Side chains at the interface of a minibinder and a bacterial globin

An arginine sits on a loop of the target, a globin from Alphaproteobacteria, offering a positive charge beside a patch of tyrosines. Facing this mixed surface is a helical minibinder of 88 residues. The structures and binding effects described here all come from prediction, and none from measurement.

Target sequence: MSDETITLYEAIGGDATVKALTRRFYELMDTLPEAAHCRAVHPPDLSGSEEKFYDYMTGYLGGPPIYMQKRGHPMLRRRHFVAEIGPLERDEWLLCFRRALDETVAHRKLRELIWPPIEKLAFHMQNKE

Starting binder sequence: SEDERELARLLREGEEASRRYRRVVEEGGSTEAKFDAFHVAFNAFERVDEQLLKMIEDPASEEDRAYAERRLEEWAAFMDEMARRLDR

Predicted starting complex, target first:
């Protein structure tokens, strides 16, 4: 009975909002001194990370399955893996996401729906103490 | 080879995770169930991609490279089919 008739992707504004969110997330990571440790574990060029996260967020929010459409194609370019993620990098990652979310998703209740699963994601990325 | 066996295992996991995610979506699972199934699937896809890149760019043998290239074609076809079924 709690099944929604529209996706979170649609509710927050679709592709335009997801692009703004992911772009802003990496802008903050690239520029905030408070995120320096998280920035340091990412490659010098963030465009690959941004594209991967955009694909992830689109699918995660129930949008078009672009993450599957790209698998196995020549777009298997060197996607960078974040090498070592400890609590410091995780917390800085979450800081950047929180700010980007607050700036790009207007409705408070939608932000509250998105945030807890993102915290879960950040802990799954952690591989260092 | 060990790399061939690992790739085969990861591909099975990726295919299973993709089918599970599609089932949750089609059956109208809860928002939480969809998030969890998507997360599992995406991580499984990442592992497949990583193993494929390893075997294609730094193969232990030409046999391993050739095997990975054949499996990459199969994987791409599977992903295209799953995407078509999800993209209603």
């Amino acid at each position: 009975m709690s099944d929604e008739t529209i996706t979170l992707y649609e509710a927050i504004g679709g592709d335009a909002t997801v692009k703004a969110l992911t772009r802003r997330f990496y802008e903050l990571m690239d520029t905030l001194p408070e995120a320096a440790h998280c920035r340091a574990v990412h490659p010098p060029d963030l465009s690959g990370s941004e594209e991967k996260f955009y694909d992830y967020m689109t699918g995660y929010l129930g949008g078009p399955p672009i993450y599957m459409q790209k698998r196995g194609h020549p777009m298997l370019r060197r996607r960078h893996f974040v090498a070592e993620i400890g609590p410091l990098e995780r917390d800085e990652w979450l800081l950047c996401f929180r700010r980007a979310l607050d700036e790009t998703v207007a409705h408070r209740k939608l932000r509250e729906l998105i945030w807890p699963p993102i915290e879960k994601l950040a802990f799954h990325m952690q591989n260092k103490e | 080879s060990e790399d061939e066996r690992e790739l085969a295992r990861l591909l099975r996991e990726g295919e299973e995770a993709s089918r599970r995610y599609r089932r949750v979506v089609e059956e109208g699972g809860s928002t939480e169930a969809k998030f969890d199934a998507f997360h599992v699937a995406f991580n499984a896809f990442e592992r497949v991609d990583e193993q494929l890149l390893k075997m294609i760019e730094d193969p232990a043998s030409e046999e391993d490279r050739a095997y990975a290239e054949r499996r990459l074609e199969e994987w791409a076809a599977f992903m295209d089919e799953m995407a078509r079924r999800l993209d209603r």

The arginine is target R71, and the tyrosines are Y56, Y60 and Y67. The binder's second helix lays F35, F38, F42 and F45 along the tyrosines, while its E46 and D49 form salt bridges to the arginine. Its third helix covers target P65 and M68. Every swap is made in the binder, and each mutant is compared with the reference, the best design so far, initially the starting sequence.

With S18T+F35M+E46D+M82L, the binder is predicted to grip the target worse. In the reference, F35 lies against target L8, Y60 and P117, and E46 pairs with target K52 and R71. Binder M82 rests on target M68, which S18 grazes from the first helix. A shorter acid may struggle to reach its partners, but the mutant cannot be placed reliably, so the cause stays open.

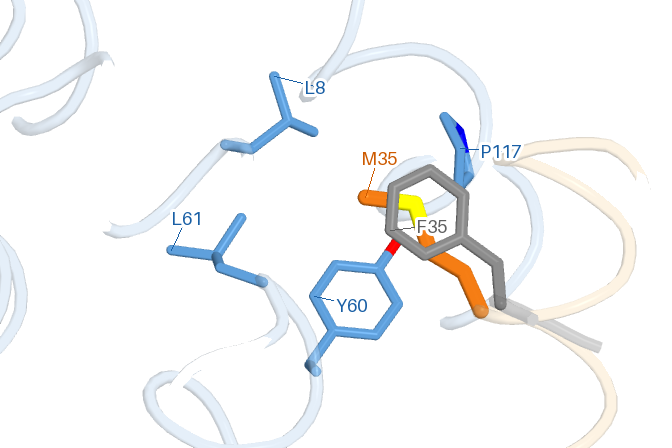
Binder swap F35M near target L8, Y60, L61 and P117, with the old side chain in gray, the new one in orange and target residues in blue. Throughout, dashed lines are the polar contacts of just the one model drawn; the text counts only contacts that most of the models share.

A quick pass on Y21M+F42W+F45D+A83I suggests it badly hurts predicted binding. Binder F42 normally sits against target K52, Y56 and Y67, and F45 against target Y67, M68 and R71. Y21 only brushes the target, while A83 meets target P65. No dependable pose emerges, though extra bulk at 42 and a charge at 45 could both disturb this largely nonpolar packing.

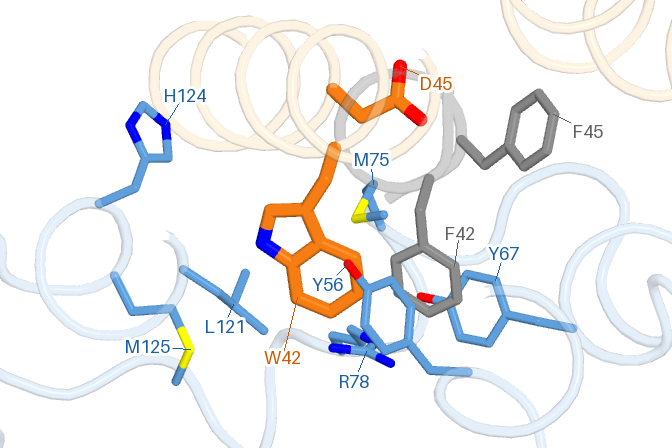
Binder swaps F42W and F45D, with target residues including Y56, Y67 and M75.

For the F42L+E46D mutant, the computed strength of binding shrinks sharply. Leucine gives up the ring that lies against target Y56 and Y67, and aspartate shortens the acid that reaches target K52 and R71. The new arrangement is uncertain, but keeping hydrophobicity and charge is apparently not enough.

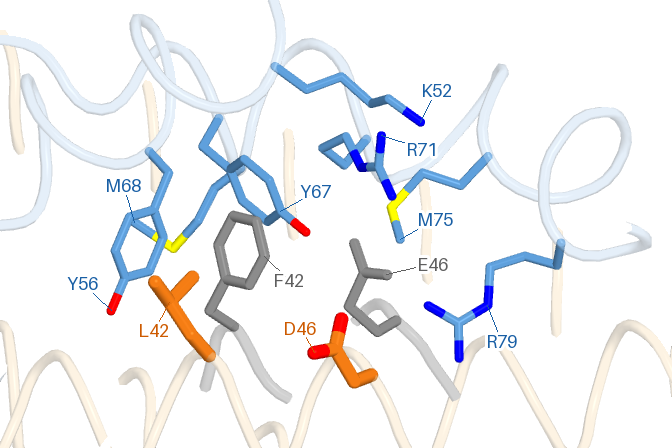
Binder swaps F42L and E46D, with target residues including K52, Y56, Y67 and R71.

The change is F35M+F45A, and the predicted hold on the target is tighter. M35 keeps the contacts with target Y60 and P117 but lets go of L8. A45 only skims target Y67, and binder D87 eases off target P65. Lost contacts do not explain a gain, although slimmer side chains might let the helix settle more comfortably. This mutant becomes the reference.

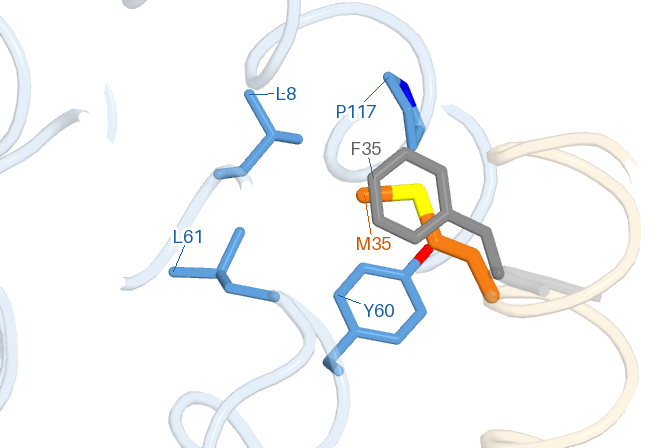
Binder swap F35M beside target L8, Y60, L61 and P117.

My read on E46M+D49N is a large loss in predicted affinity. In the current reference, E46 forms a salt bridge with target K52, and D49 with target R71. Both swaps remove a negative charge facing a positive one, a plausible cause, though there is no trustworthy model of the resulting complex.

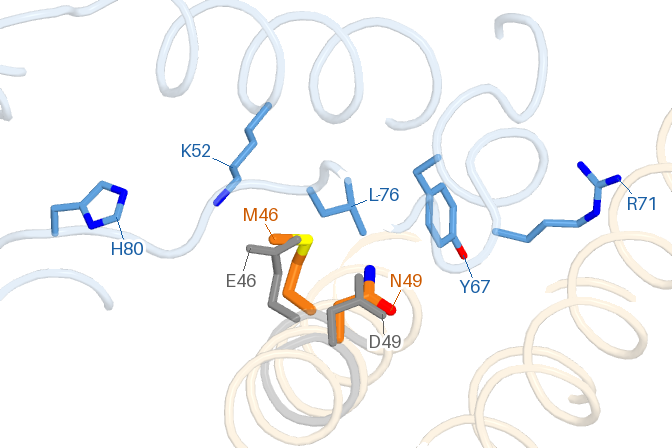
Binder swaps E46M and D49N, with target K52, Y67, R71, L76 and H80.

The binder with T31L+D80R is predicted to outbind the reference. Early in the second helix, T31 hardly reaches target L8, whereas leucine packs against it. In the third helix, R80 remains as marginal to target M68 as the aspartate was. The new hydrophobic contact is the likelier contributor, and the gain comes despite a lost salt bridge from binder E32 to target K120. Both swaps carry forward.

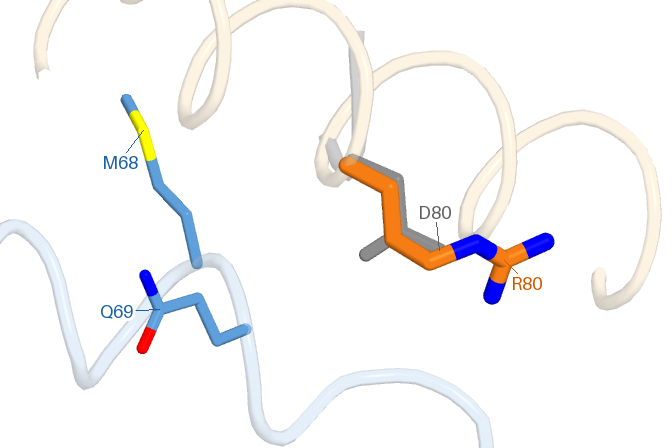
Binder swap D80R beside target M68 and Q69.

With M35W+A83M, the binder is expected to grip the target far worse. M35 fits against target Y60 and P117, and A83 against target M68. Both replacements are larger, so crowding is a reasonable guess, but the mutant's placement is too uncertain to confirm it.

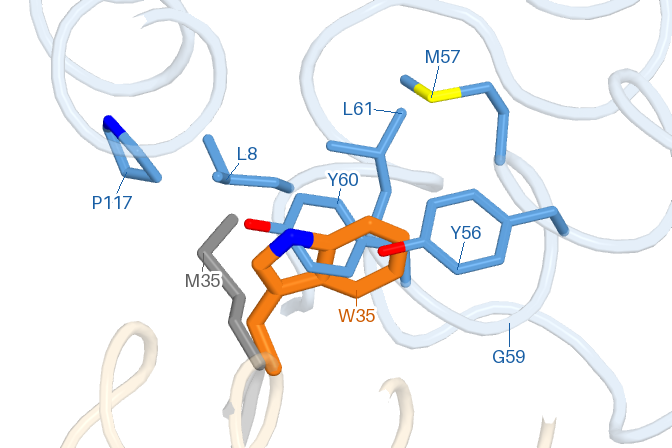
Binder swap M35W, laid onto the earlier design's pose, with target residues including L8, Y60 and P117.

At a glance, H39F+F42D+L53V+E57L seems to hurt modelled binding severely. Phenylalanine cannot make the hydrogen bond from H39 to target Y56, and aspartate puts a charge where F42 meets the tyrosines. Farther along the second helix, L53 leans on target R78 and E57 grazes it. Without a credible pose, damage around Y56 remains an inference.

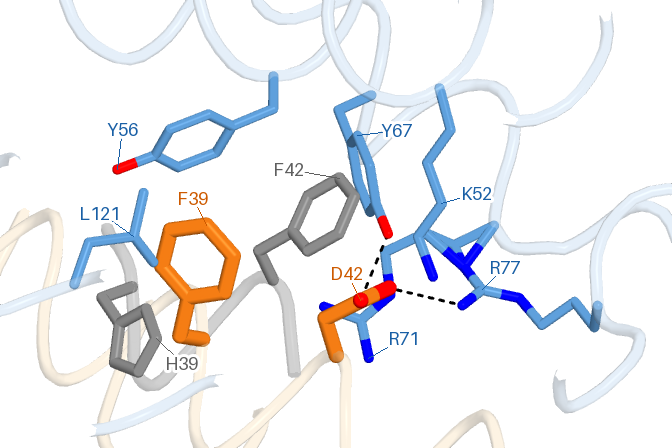
Binder swaps F42D and H39F, with target residues including K52, Y56 and Y67.

For the A76E+D87Y mutant, the predicted strength of binding stays about the same. In the third helix, E76 keeps alanine's contact with target R71 and adds a hydrogen bond to the backbone of target G72. Y87 lies on target P64 and P65, where aspartate made little contact. Binder E32 regains its salt bridge, while D49 loses its packing against target R71. New contacts need not bring a net gain, and the reference stands.

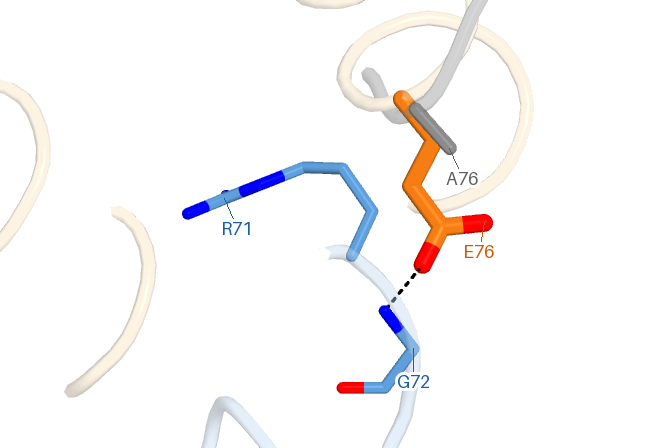
Binder swap A76E beside target R71 and G72.

The change is M35F+A45V, and the modelled hold is looser. Phenylalanine recovers target L8 while keeping Y60 and P117, and valine presses on target R71, which alanine only brushed. Binder L31 also picks up target L113. These contacts do not account for the loss, but it agrees with the earlier gain from shrinking 35 and 45 together.

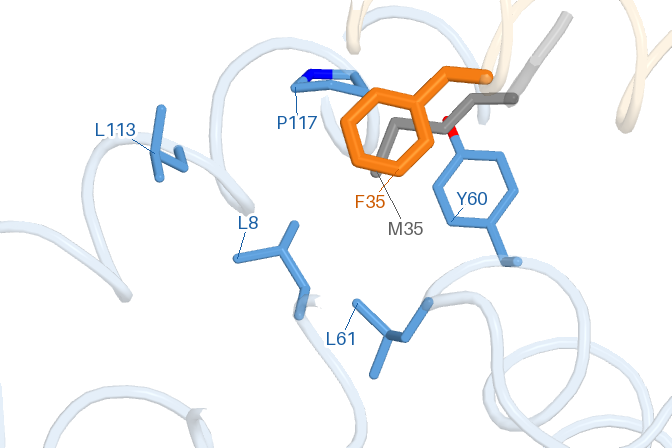
Binder swap M35F, with target L8, Y60, L61, L113 and P117.

I read F42I+L53R as a steep drop in computed affinity. I42 still meets target Y56 and Y67 but trades K52 for M68, and position 53 moves from target R78 to R79. Although some contacts form elsewhere, binder F38, E46 and M82 lose their packing on target Y67, K52 and M68, respectively. A branched side chain may stand in poorly for the flat ring, and the new arginine may be repelled by the target's own.

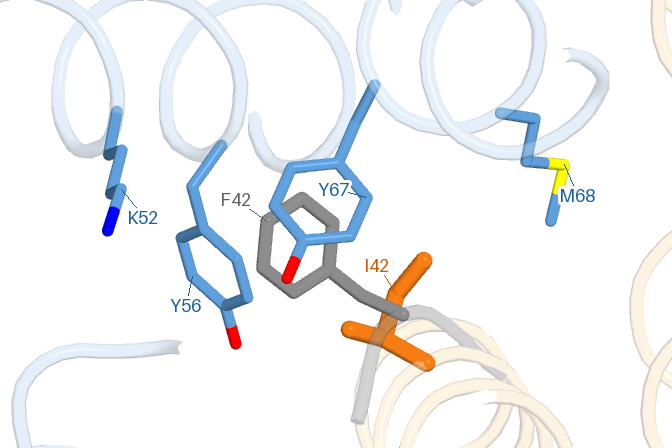
Binder swap F42I among target K52, Y56, Y67 and M68.

The binder with E50L+Q51L+L53A+D87S outbinds the reference in the predictions. E50 has no lasting partner, but leucine there packs against target H80. A53 gives up the contact with target R78, position 51 stays off the interface, and S87, like D87, only skims target P65 and Q69. Covering the histidine with a nonpolar side chain may be what helps, though no mutant isolates it. All four swaps enter the reference.

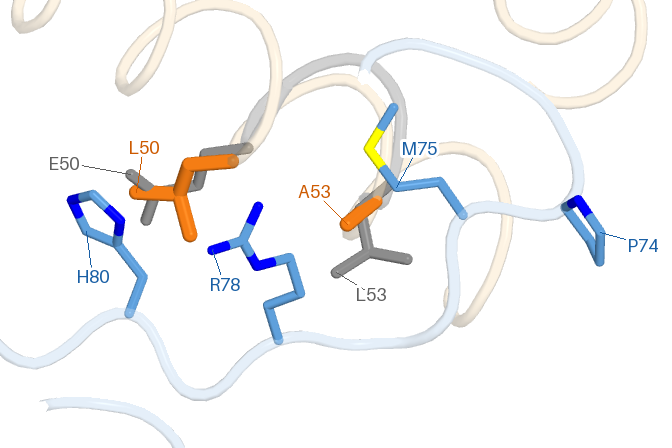
Binder swaps L53A and E50L, with target P74, M75, R78 and H80.

With M35F+A76D+A83V+S87L, the predicted grip is worse. F35 again adds target L8, and D76 makes salt bridges to target R71 and R77 where alanine had only glancing contact. V83 keeps target M68 but exchanges P65 for Q69, and L87 stays peripheral. Amid other rearrangements, binder E46 loses the bridge to target R71 that it has in this reference, so the new acid may compete with an existing one.

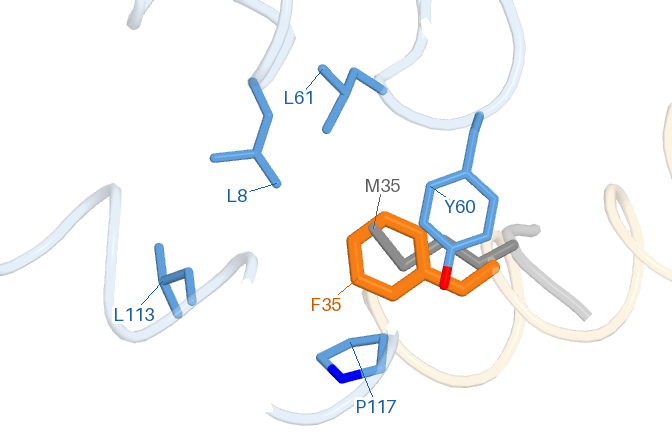
Binder swap M35F near target L8, Y60, L61, L113 and P117.

A quick look at M35L+D49Q suggests a heavy cost to predicted binding. Leucine keeps methionine's partners, target Y60 and P117. Glutamine still lies against target R71 but cannot form aspartate's salt bridge, and binder L72 and A83 slip off target G72 and P65. The missing charge is the leading suspect, since the mutant containing D49N also fares very poorly.

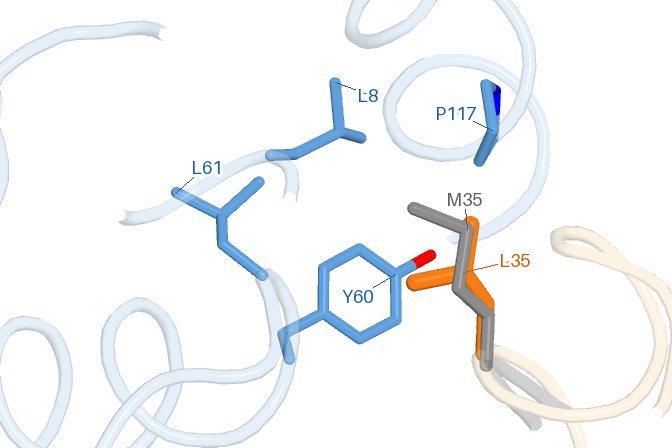
Binder swap M35L beside target L8, Y60, L61 and P117.

For the D36M+A41V mutant, the expected strength of binding shrinks. Both positions are in the second helix, where D36 lightly touches target K120 and A41 target Y67. M36 merely grazes target P117 and K120, V41 has no stable partner, and the binder shifts, bringing its A45 and E46 onto target Y67. Losing an acid near the lysine or adding bulk at 41 could be responsible.

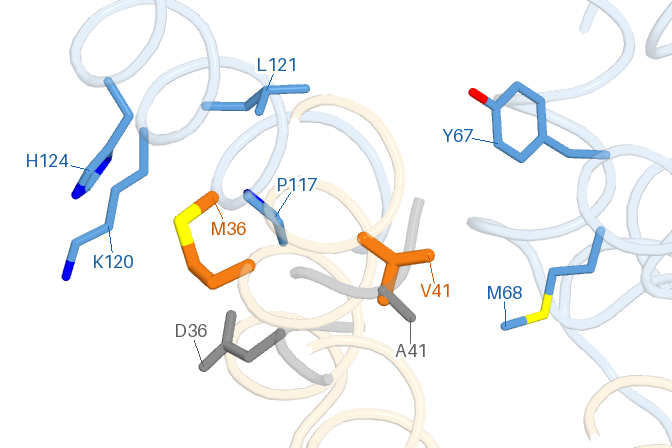
Binder swaps D36M and A41V, with target residues including Y67, P117 and K120.

The change is L50F+L72H, and the computed hold is neither clearly tighter nor looser. F50 covers target H80 as leucine does, while position 72, in the third helix, moves from target G72 to P74. Binder R80 takes up target G72 with a hydrogen bond to its backbone, and A83 trades target P65 for Q69. These exchanges may roughly cancel, and neither swap is kept.

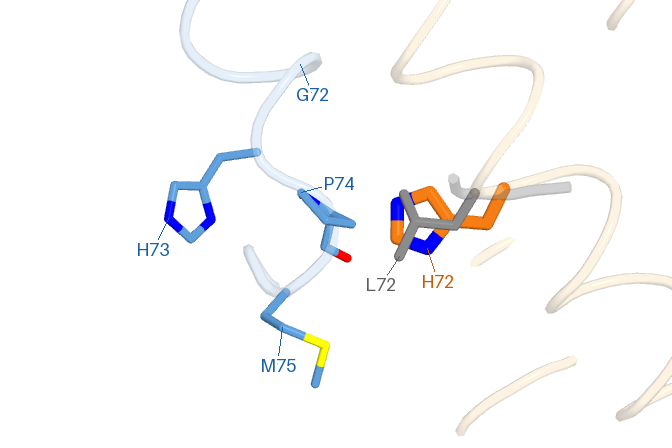
Binder swap L72H, with target G72, H73, P74 and M75.

The best design overall carries T31L+F35M+F45A+E50L+Q51L+L53A+D80R+D87S. It is predicted to bind far better than the start, and its interface is modelled with confidence.

Final binder sequence: SEDERELARLLREGEEASRRYRRVVEEGGSLEAKMDAFHVAFNAAERVDLLLAKMIEDPASEEDRAYAERRLEEWAAFMREMARRLSR

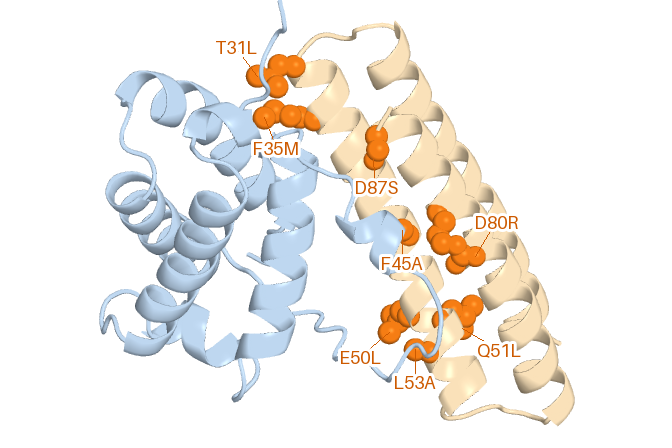
The whole final complex, with the target in pale blue, the binder in pale orange and side chains that differ from the start as orange spheres.

The predictions favor an aromatic center on the binder's second helix, with F38 and F42 against the target's tyrosines and H39 hydrogen bonded to target Y56. Beside it they favor acids, E46 for target K52 and R71 and D49 for R71. Nonpolar side chains flank this center: L31 on target L8, M35 on target Y60 and P117, and leucine or perhaps phenylalanine at 50 on target H80. From the third helix, M79, M82, A83 and L86 cover the surface around target P65 and M68.

Because the swaps come in groups, advice on any one position is an inference. The predictions argue most strongly against replacing binder F42 or neutralizing D49, and every mutant that alters E46 or enlarges A83 also falls behind. They prefer methionine at 35 paired with alanine at 45 over the bulkier pairs tried, and they give little reason to add contacts at the rim at the expense of the central packing and salt bridges.